User: What chemical problem does this site on the Sel1 repeat family protein from Mannheimia pose for an antibody Fv?

The target is: MKKLLFLLTFFFSAQAIAFDPIEDGFARAAKALQKNNLKQAAEIWFPLAERGHAGSQIHFYYVITQDLEFAKSNPKVIPLLKKSAKYNEWEQVLLWKIYTEQQEFEKADYWLKKLAKTKEEAEQLFQKEKADAKTVLDDFMKLYR

The starting design is: VH: QVQLQESGPGLVKPSETLSLTCTVSGFSISFDYLHWVRQAPGKGLEWLGVIRKDKNTDYNTPFTSRLTISVDTSKNQFSLKLSSVTAADTAVYYCARKRFLFKMHWGQGTLVTVSS VL: EIVLTQSPDFQSVTPKEKVTITCRASQSDQARLHWYQQKPDQSPKLLIKHTFYLSSGIPSRFSGSGSGTDFTLTINSLEAEDAATYYCQQLRNLKFTFGQGTKLEIK

Predicted structure:
Amino acid sequence: MKKLLFLLTFFFSAQAIAFDPIEDGFARAAKALQKNNLKQAAEIWFPLAERGHAGSQIHFYYVITQDLEFAKSNPKVIPLLKKSAKYNEWEQVLLWKIYTEQQEFEKADYWLKKLAKTKEEAEQLFQKEKADAKTVLDDFMKLYR
Amino acid sequence: QVQLQESGPGLVKPSETLSLTCTVSGFSISFDYLHWVRQAPGKGLEWLGVIRKDKNTDYNTPFTSRLTISVDTSKNQFSLKLSSVTAADTAVYYCARKRFLFKMHWGQGTLVTVSS
Amino acid sequence: EIVLTQSPDFQSVTPKEKVTITCRASQSDQARLHWYQQKPDQSPKLLIKHTFYLSSGIPSRFSGSGSGTDFTLTINSLEAEDAATYYCQQLRNLKFTFGQGTKLEIK
């Protein structure tokens, strides 16, 4: 009785720490961001986001909001964003910006018209979201000093 | 600064139509998702519906036959009409606005009592 | 379609304790799970956006975690002012879904 209770208490008290490939990815992405390498951070988070990991998807969106280099050159990003873009403005903004960087101006205009009356208004709104994303990524990096 | 303010009668008789208006200041609502949410006394938050910039609406299933949400962009207002009310519709009614990513703004709420 | 189930419905807690509130979603939605605090006679106040990130002005004793369909709000050292009802909320295809709420009271 006492030995069994001790073993159960030991199991609960000394929880095993297993390797977590998600946490490893986050740590590697944090180091990439600390070196100002947003493209590498996007490369780390993208496959995790494609597999449906919610935290990786949100961080992927934050990092490509800051720097579109990975997203404009990887053809898999657009299909990912389109899955939810009909009703979600974050994906709509990113599609507008990615198509603009690819010089696909008709496709970019399609998404822009869902966001604002003018390109100037949409750009101002995007700059506010980019500034917020920078704040979020700065706070994220502090967790992995 | 964006502010939302609900207005309308605080008392509605059973079987009549509850009508509320949300006035938004500080930003144009032309490209917003505009929501109504309510909370019966002692109960949780209940989403009623949304009107989109293309004027299409989505209503929570229990309300599809009784609920109308409309928008007047020239007045920067949107409205709720809930027909055939009963005492079960007594609640605090909130309007809420979503524009871009994390920009969710709530009104302060207005109590509507359904009573004879 | 989406159901958010919170646990517990009610909890009586002592100041300075760590409190954990859970929310289970019937379907995953890209970590668009948010946490709201509502004090009596007040409108809901956003605590945590996108599962992890504190809203402006929210004390650092609040934190959020989660993945897939399982999400957690944590209050690391409860203060008396944290007595409130807490809601998880998810937006999918323009439809808001709220959990049923978790009421925290101070002993």
């Amino acid at each position: 009785m006492k030995k069994l209770l001790f073993l159960l208490t030991f199991f609960f008290s000394a929880q095993a720490i297993a390797f977590d490939p998600i946490e490893d990815g986050f740590a590697r992405a944090a180091k990439a961001l600390q070196k100002n390498n947003l493209k590498q951070a996007a490369e780390i988070w993208f496959p995790l986001a494609e597999r449906g990991h919610a935290g990786s998807q949100i961080h992927f969106y934050y990092v490509i909001t800051q720097d579109l280099e990975f997203a404009k050159s990887n053809p898999k990003v657009i299909p990912l964003l389109k899955k939810s873009a009909k009703y979600n403005e974050w994906e709509q903004v990113l599609l507008w910006k990615i198509y603009t960087e690819q010089q696909e101006f008709e496709k970019a205009d399609y998404w822009l018209k869902k966001l604002a009356k003018t390109k100037e208004e949409a750009e101002q709104l995007f700059q506010k979201e980019k500034a917020d994303a920078k704040t979020v990524l700065d706070d994220f990096m502090k967790l992995y000093r | 600064q964006v502010q939302l303010q609900e207005s309308g009668p605080g008392l509605v008789k059973p079987s009549e139509t509850l009508s509320l208006t949300c006035t938004v200041s500080g930003f144009s609502i032309s490209f917003d998702y505009l929501h109504w949410v309510r909370q019966a006394p002692g109960k949780g938050l209940e989403w009623l519906g949304v009107i989109r910039k293309d004027k299409n609406t989505d209503y929570n299933t229990p309300f599809t036959s009784r609920l109308t949400i409309s928008v007047d962009t020239s007045k920067n207002q949107f409205s709720l009409k809930l027909s055939s009310v009963t005492a079960a519709d007594t609640a605090v009614y909130y309007c809420a606005r979503k524009r871009f990513l994390f920009k969710m703004h709530w009104g302060q709420g207005t109590l509507v009592t359904v009573s004879s | 379609e989406i159901v958010l189930t919170q646990s517990p419905d009610f909890q009586s807690v002592t100041p300075k304790e760590k409190v954990t509130i859970t929310c289970r979603a019937s379907q995953s939605d890209q970590a668009r799970l948010h946490w709201y605090q509502q004090k009596p006679d007040q409108s809901p106040k956003l605590l945590i956006k996108h599962t992890f990130y504190l809203s402006s002005g929210i004390p650092s004793r609040f934190s959020g975690s989660g993945s897939g369909t399982d999400f957690t709000l944590t209050i690391n050292s409860l203060e008396a002012e944290d007595a409130a009802t807490y809601y998880c909320q998810q937006l999918r295809n323009l439809k808001f879904t709220f959990g049923q709420g978790t009421k925290l009271e101070i002993k």

Reply: The site is mostly helical, with aromatic and aliphatic side chains lying among lysines and acidic residues. A binder has to cover the greasy parts while leaving each charge either a partner or access to water. All structures and binding outcomes here are computed predictions, not experimental measurements. Numbering runs sequentially along each chain rather than by an antibody scheme, and "heavy" or "light" marks a binder residue.

User: Compare each trial with the incumbent, the best design so far. What is your verdict on light A31I: a help, a hindrance, or neither?

Reply: Neither, really, in the prediction. Light Ala31 in CDR-L1 rests against target Ala54 and Ile58, whereas isoleucine only grazes Ala54. The extra bulk brings no extra packing, and the starting design remains the incumbent.

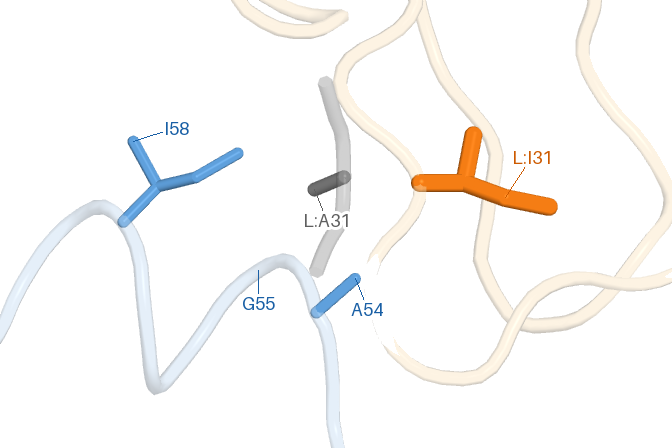
Light A31I beside target Ala54, Gly55 and Ile58, with the old side chain gray, the new one orange and target residues blue. Dashes in these pictures mark polar contacts in a single prediction; the description keeps to bonds found in a majority of the models.

User: Is the interaction likely to be reinforced by heavy F31K?

Reply: No, it is predicted to be undermined. Heavy Phe31 in CDR-H1 lies across target Leu115, Ala116 and Lys117. With lysine, the binder has no reliable placement. The swap probably trades a useful flat surface for a positive charge beside target lysines, and it is dropped.

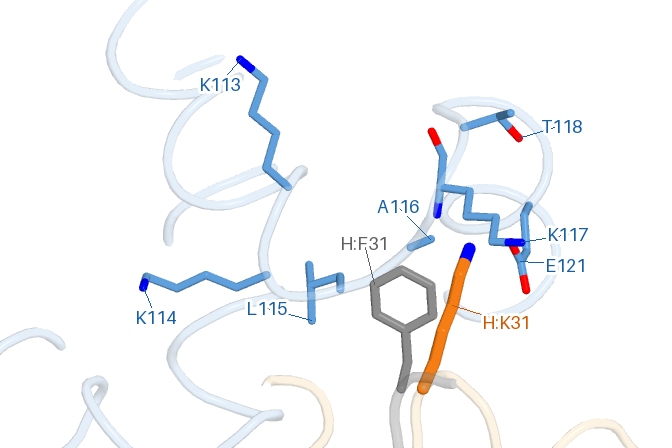
Heavy F31K, overlaid on the earlier pose, near target Leu115, Ala116 and Lys117.

User: What does heavy R99D do to affinity?

Reply: It reduces predicted affinity, so the incumbent stays. Heavy Arg99 in CDR-H3 hydrogen-bonds to the backbone of target Leu115, while the variant's pose is too uncertain to read. An aspartate side chain is much shorter and cannot donate such a bond, and nearby target Glu89 may repel it.

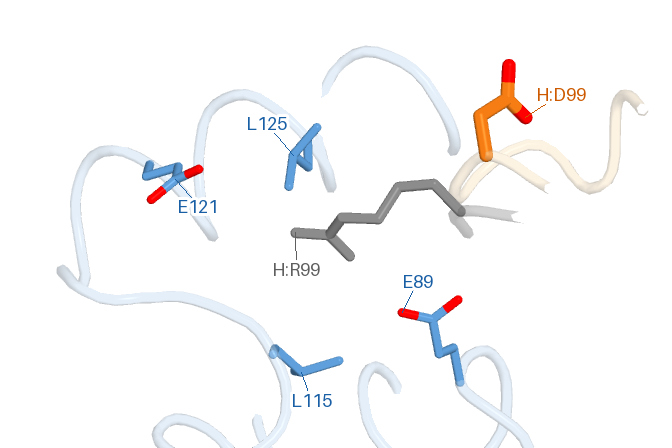
Heavy R99D, overlaid on the earlier pose, near target Glu89, Leu115 and Glu121.

User: For light H50L, indicate the direction of any change in binding.

Reply: Upward: modelled binding improves. Light His50 in CDR-L2 contacts target Ile58 and Trp90, while leucine keeps Ile58 and exchanges Trp90 for Tyr62. A nonpolar side chain plausibly suits this hydrophobic patch better.

The neighbours adjust too. Heavy Phe100 picks up target Trp90 in place of Leu115, and heavy Leu101 picks up target Ile58 in place of Glu129. Light Ala31 leaves target Ala54, and heavy Lys103 comes near the like charge of target Lys128. This variant becomes the incumbent.

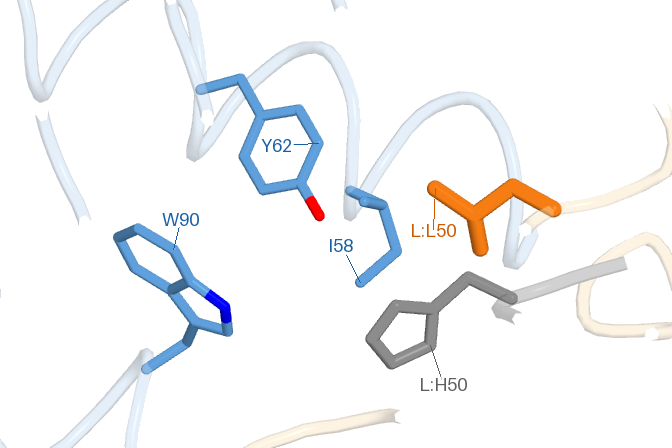
Light H50L with target Ile58, Tyr62 and Trp90.

User: True or false: with heavy F31K on this new background, the binder no longer binds as well as the incumbent.

Reply: True, it is predicted to bind far less well. Heavy Phe31 here spans target Lys114 through Lys117, and lysine again leaves no dependable pose. Light Leu50 apparently cannot make up for the lost ring, so phenylalanine stays.

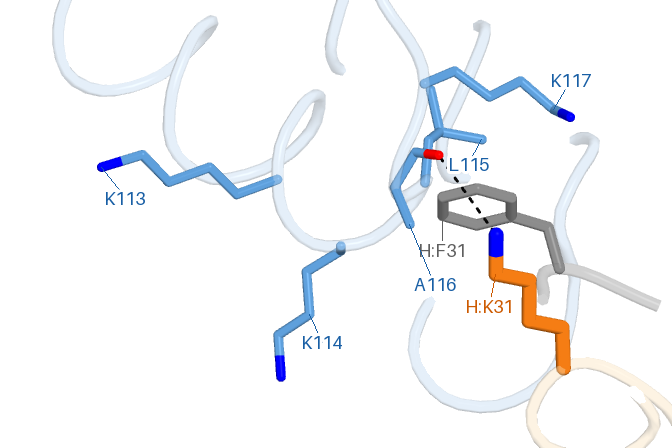
Heavy F31K beside the target stretch from Lys113 to Lys117.

User: Is light Y53K a help, a hindrance, or neither?

Reply: A large hindrance to predicted binding. Light Tyr53 in CDR-L2 hydrogen-bonds to target His59 and nestles against it and Val136, Asp139 and Phe140. The lysine variant cannot be placed with confidence. Target Asp139 might seem to invite a positive charge, but the ring's fit and hydrogen bond appear to matter more. The swap is set aside.

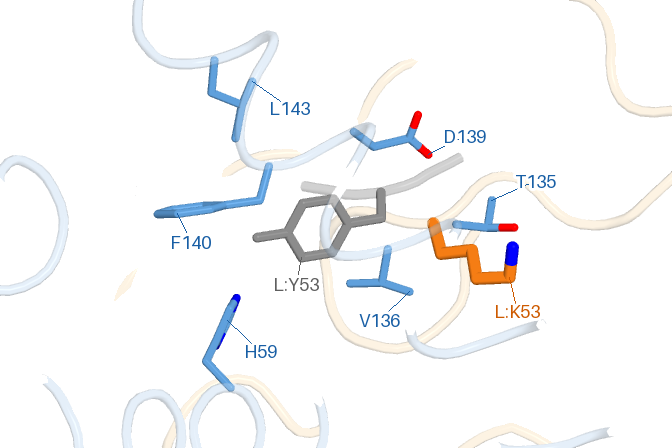
Light Y53K, overlaid on the earlier pose, near target His59, Val136, Asp139 and Phe140.

User: Is light N93Y likely to reinforce the interaction?

Reply: Yes, the prediction has it reinforced. Light Asn93 in CDR-L3 makes no consistent contact, whereas tyrosine settles against target Tyr87. The larger aromatic side chain probably closes a gap to that target loop. Although heavy Arg52 now sits near another positive charge, target Lys86, the swap joins light H50L in the incumbent.

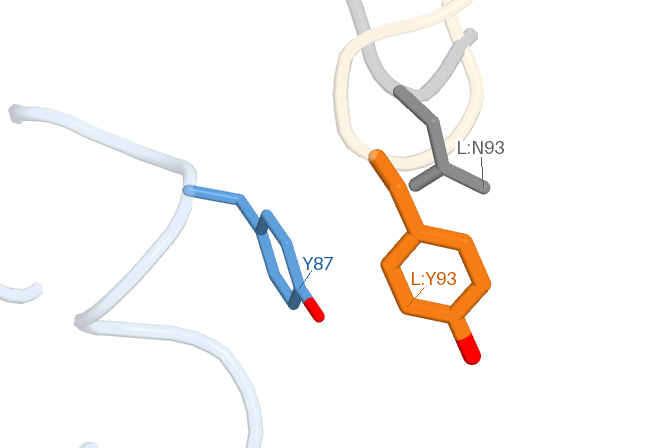
Light N93Y with target Tyr87.

User: Which way, if any, does binding move with light Y53T?

Reply: Downward: computed binding deteriorates sharply. Light Tyr53 has its hydrogen bond to target His59 and its packing against His59, Val136 and Phe140. Threonine replaces all that with a hydrogen bond to target Tyr62. Among other shifts, heavy Arg99 loses its bond to the target Leu115 backbone. Together with the lysine result, this suggests that a polar group cannot stand in for the whole tyrosine, which is retained.

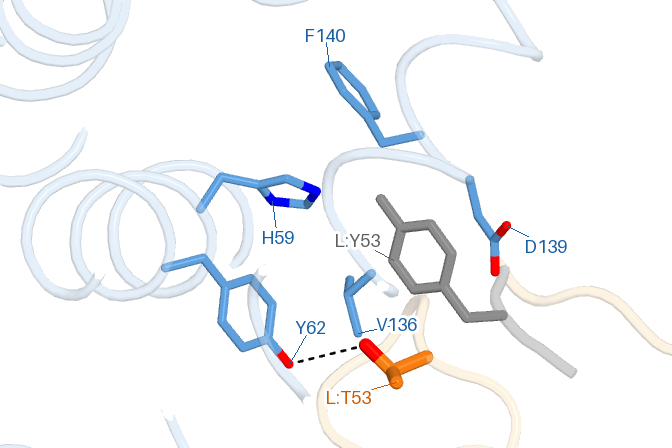
Light Y53T with target His59, Tyr62, Val136 and Phe140.

User: What happens to affinity with heavy F102Q?

Reply: Predicted affinity falls a long way. Heavy Phe102 in CDR-H3 only brushes target Tyr62, and glutamine only brushes target Leu125, Lys128 and Glu129, so direct contacts explain little. However, the pose shifts: heavy Arg99 loses its backbone bond to target Leu115, and heavy Phe100 exchanges target Trp90 for Leu115. Heavy Phe102 may support the loop shape that positions these neighbours. The incumbent is unchanged.

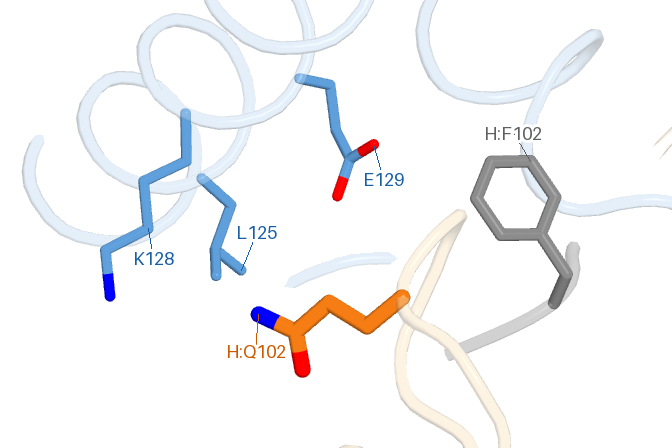
Heavy F102Q, with the old binder overlaid on the new pose, near target Leu125, Lys128 and Glu129.

User: True or false: with heavy F100A, the binder falls short of the incumbent.

Reply: True, it is expected to bind much less well. Heavy Phe100 in CDR-H3 sits among target Glu89, Trp90, Val93, Leu125 and Glu129, and its backbone hydrogen-bonds to Glu89. Alanine yields no trustworthy pose. It could in principle keep the backbone bond, so the missing ring is the likelier cause. The swap is discarded.

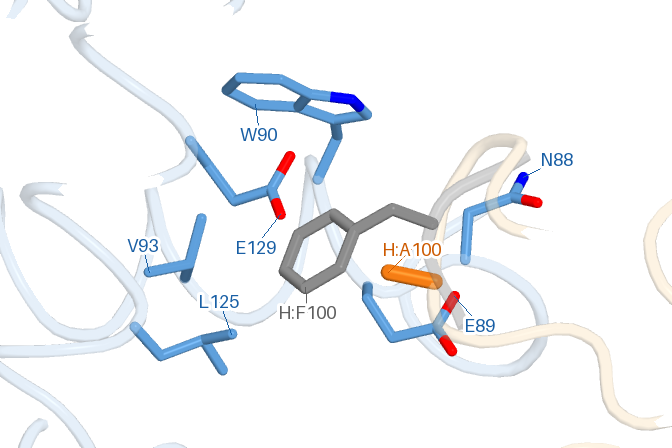
Heavy F100A, overlaid on the earlier pose, among target Glu89, Trp90, Val93, Leu125 and Glu129.

User: What is your verdict on heavy R99Q: help, hindrance, or neither?

Reply: A major hindrance, as modelled. Heavy Arg99 leans on target Glu89 while bonding to the Leu115 backbone, and with glutamine no clear pose emerges. Glutamine can donate hydrogen bonds but is shorter and neutral, which suggests that reach, positive charge or both are needed. Arginine stays.

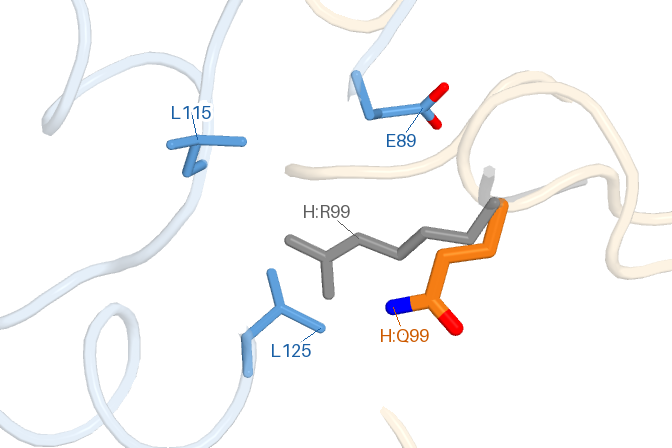
Heavy R99Q, overlaid on the earlier pose, near target Glu89, Leu115 and Leu125.

User: Is the interaction likely to be reinforced by light L50T?

Reply: No, it is predicted to be badly undermined. Light Leu50 touches both target Ile58 and Tyr62, but threonine reaches only Ile58. Heavy Phe102 now presses on target Tyr62 without rescuing the design, and heavy Lys103 loses its packing against target Glu129. Leucine outperforms both histidine and threonine here, probably by combining reach with a nonpolar surface, and it is kept.

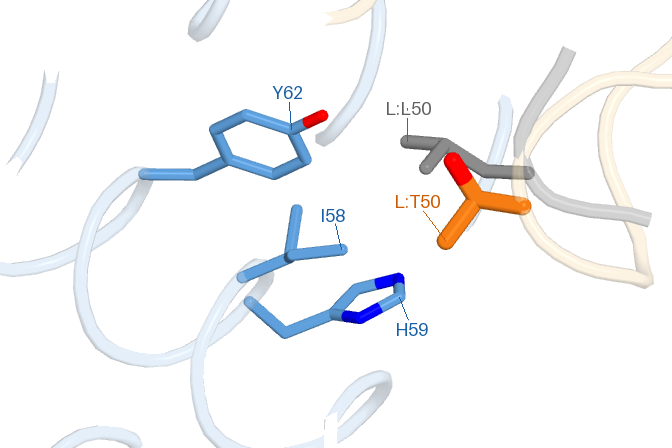
Light L50T with target Ile58, His59 and Tyr62.

User: What does heavy R99L do to affinity?

Reply: It greatly reduces expected affinity. Leucine might mimic the hydrocarbon stem of heavy Arg99 against target Glu89, but its side chain cannot hydrogen-bond to the target Leu115 backbone, and the variant's placement is uncertain. Acidic, neutral polar and hydrophobic replacements all fare worse, pointing to a need for a long, positively charged donor. The incumbent holds.

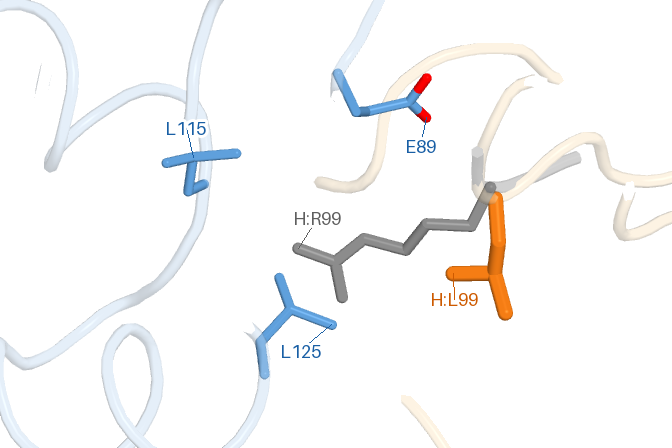
Heavy R99L, overlaid on the earlier pose, near target Glu89, Leu115 and Leu125.

User: For heavy F31N, give the direction of any change in binding.

Reply: Downward: predicted binding deteriorates severely. The ring covering target Leu115, Ala116 and Lys117 is gone, and no convincing pose remains. Since asparagine is neutral, charge repulsion cannot account for every loss at this position. What it shares with lysine is the lack of a broad hydrophobic face, so that is the likelier explanation. Heavy Phe31 stays.

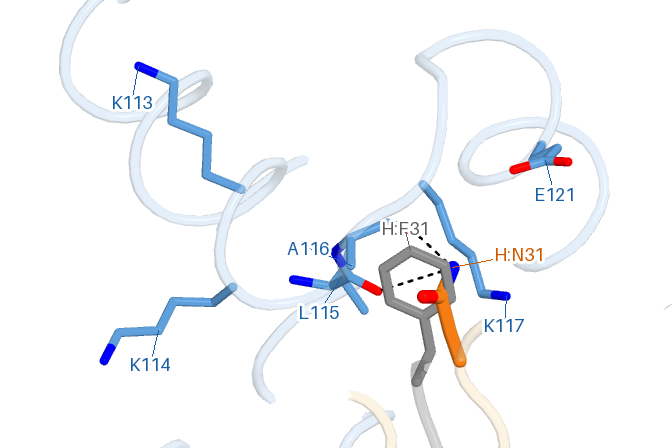
Heavy F31N with target Lys114, Leu115, Ala116 and Lys117.

User: True or false: with heavy K98L, the binder no longer binds as well as the incumbent.

Reply: False; it is predicted to bind far better now. Heavy Lys98 in CDR-H3 forms a salt bridge with target Glu89, which leucine hardly reaches. Elsewhere, heavy Arg52 leaves the like charge of target Lys86 and settles on Tyr87, light Gln30 gains a hydrogen bond to target His53, and light Arg32 loses contact with target Ile58.

Leucine's own contacts do not explain the gain. Stripping water from a lysine can cost more than a salt bridge repays, and leucine may also seat the loop better. Target Glu89 still has charged partners in this variant, heavy Lys53 and Arg99. The swap is carried forward.

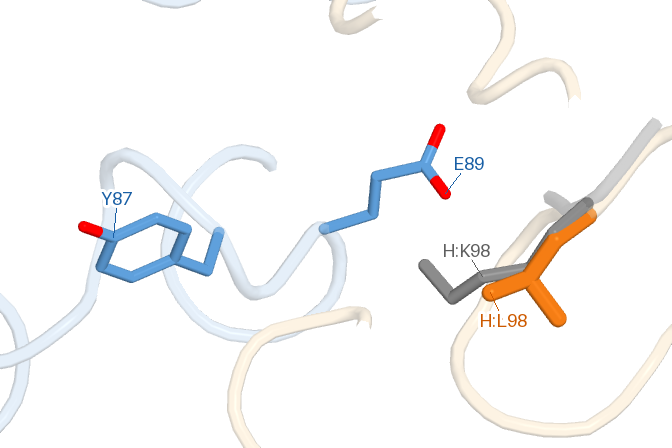
Heavy K98L with target Tyr87 and Glu89.

User: Which design is best overall?

Reply: The one with light H50L + light N93Y + heavy K98L. It is predicted to bind far better than the start, with a confidently modelled interface.

Its sequence is: VH: QVQLQESGPGLVKPSETLSLTCTVSGFSISFDYLHWVRQAPGKGLEWLGVIRKDKNTDYNTPFTSRLTISVDTSKNQFSLKLSSVTAADTAVYYCARLRFLFKMHWGQGTLVTVSS VL: EIVLTQSPDFQSVTPKEKVTITCRASQSDQARLHWYQQKPDQSPKLLIKLTFYLSSGIPSRFSGSGSGTDFTLTINSLEAEDAATYYCQQLRYLKFTFGQGTKLEIK

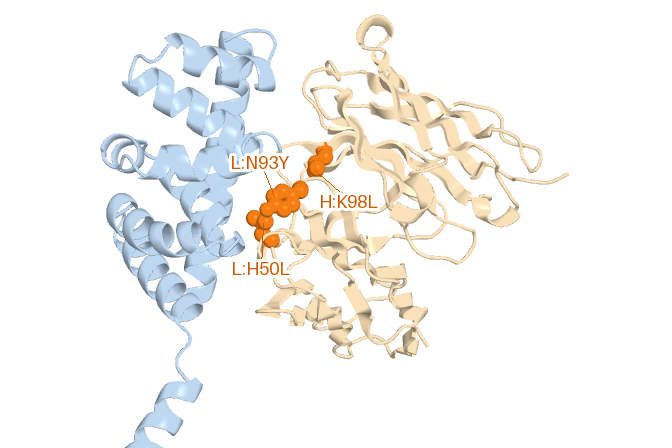
The whole complex, with the target pale blue, the binder pale orange and the side chains that differ from the start as orange spheres.

User: What does this target want from a binder?

Reply: The predictions favor a CDR-H3 with an aromatic ring at heavy Phe100, against target Trp90 and Leu125, and a long cationic donor at heavy Arg99, linking target Glu89 to the Leu115 backbone. Beside them, they prefer leucine to lysine at heavy position 98 and keep heavy Phe102, both probably for indirect effects.

Around that centre, they favor rings at heavy Phe31 over target Leu115 to Lys117, at light Tyr53 against target His59, Val136 and Phe140, and at light Tyr93 on target Tyr87. Nonpolar light Leu50 suits target Tyr62.

They disfavor replacing these hydrophobic side chains with small or polar ones, and they disfavor every tested replacement of heavy Arg99. They also caution against judging by direct contacts alone: a residue with a salt bridge can be worth replacing, and one that scarcely meets the target can be worth keeping.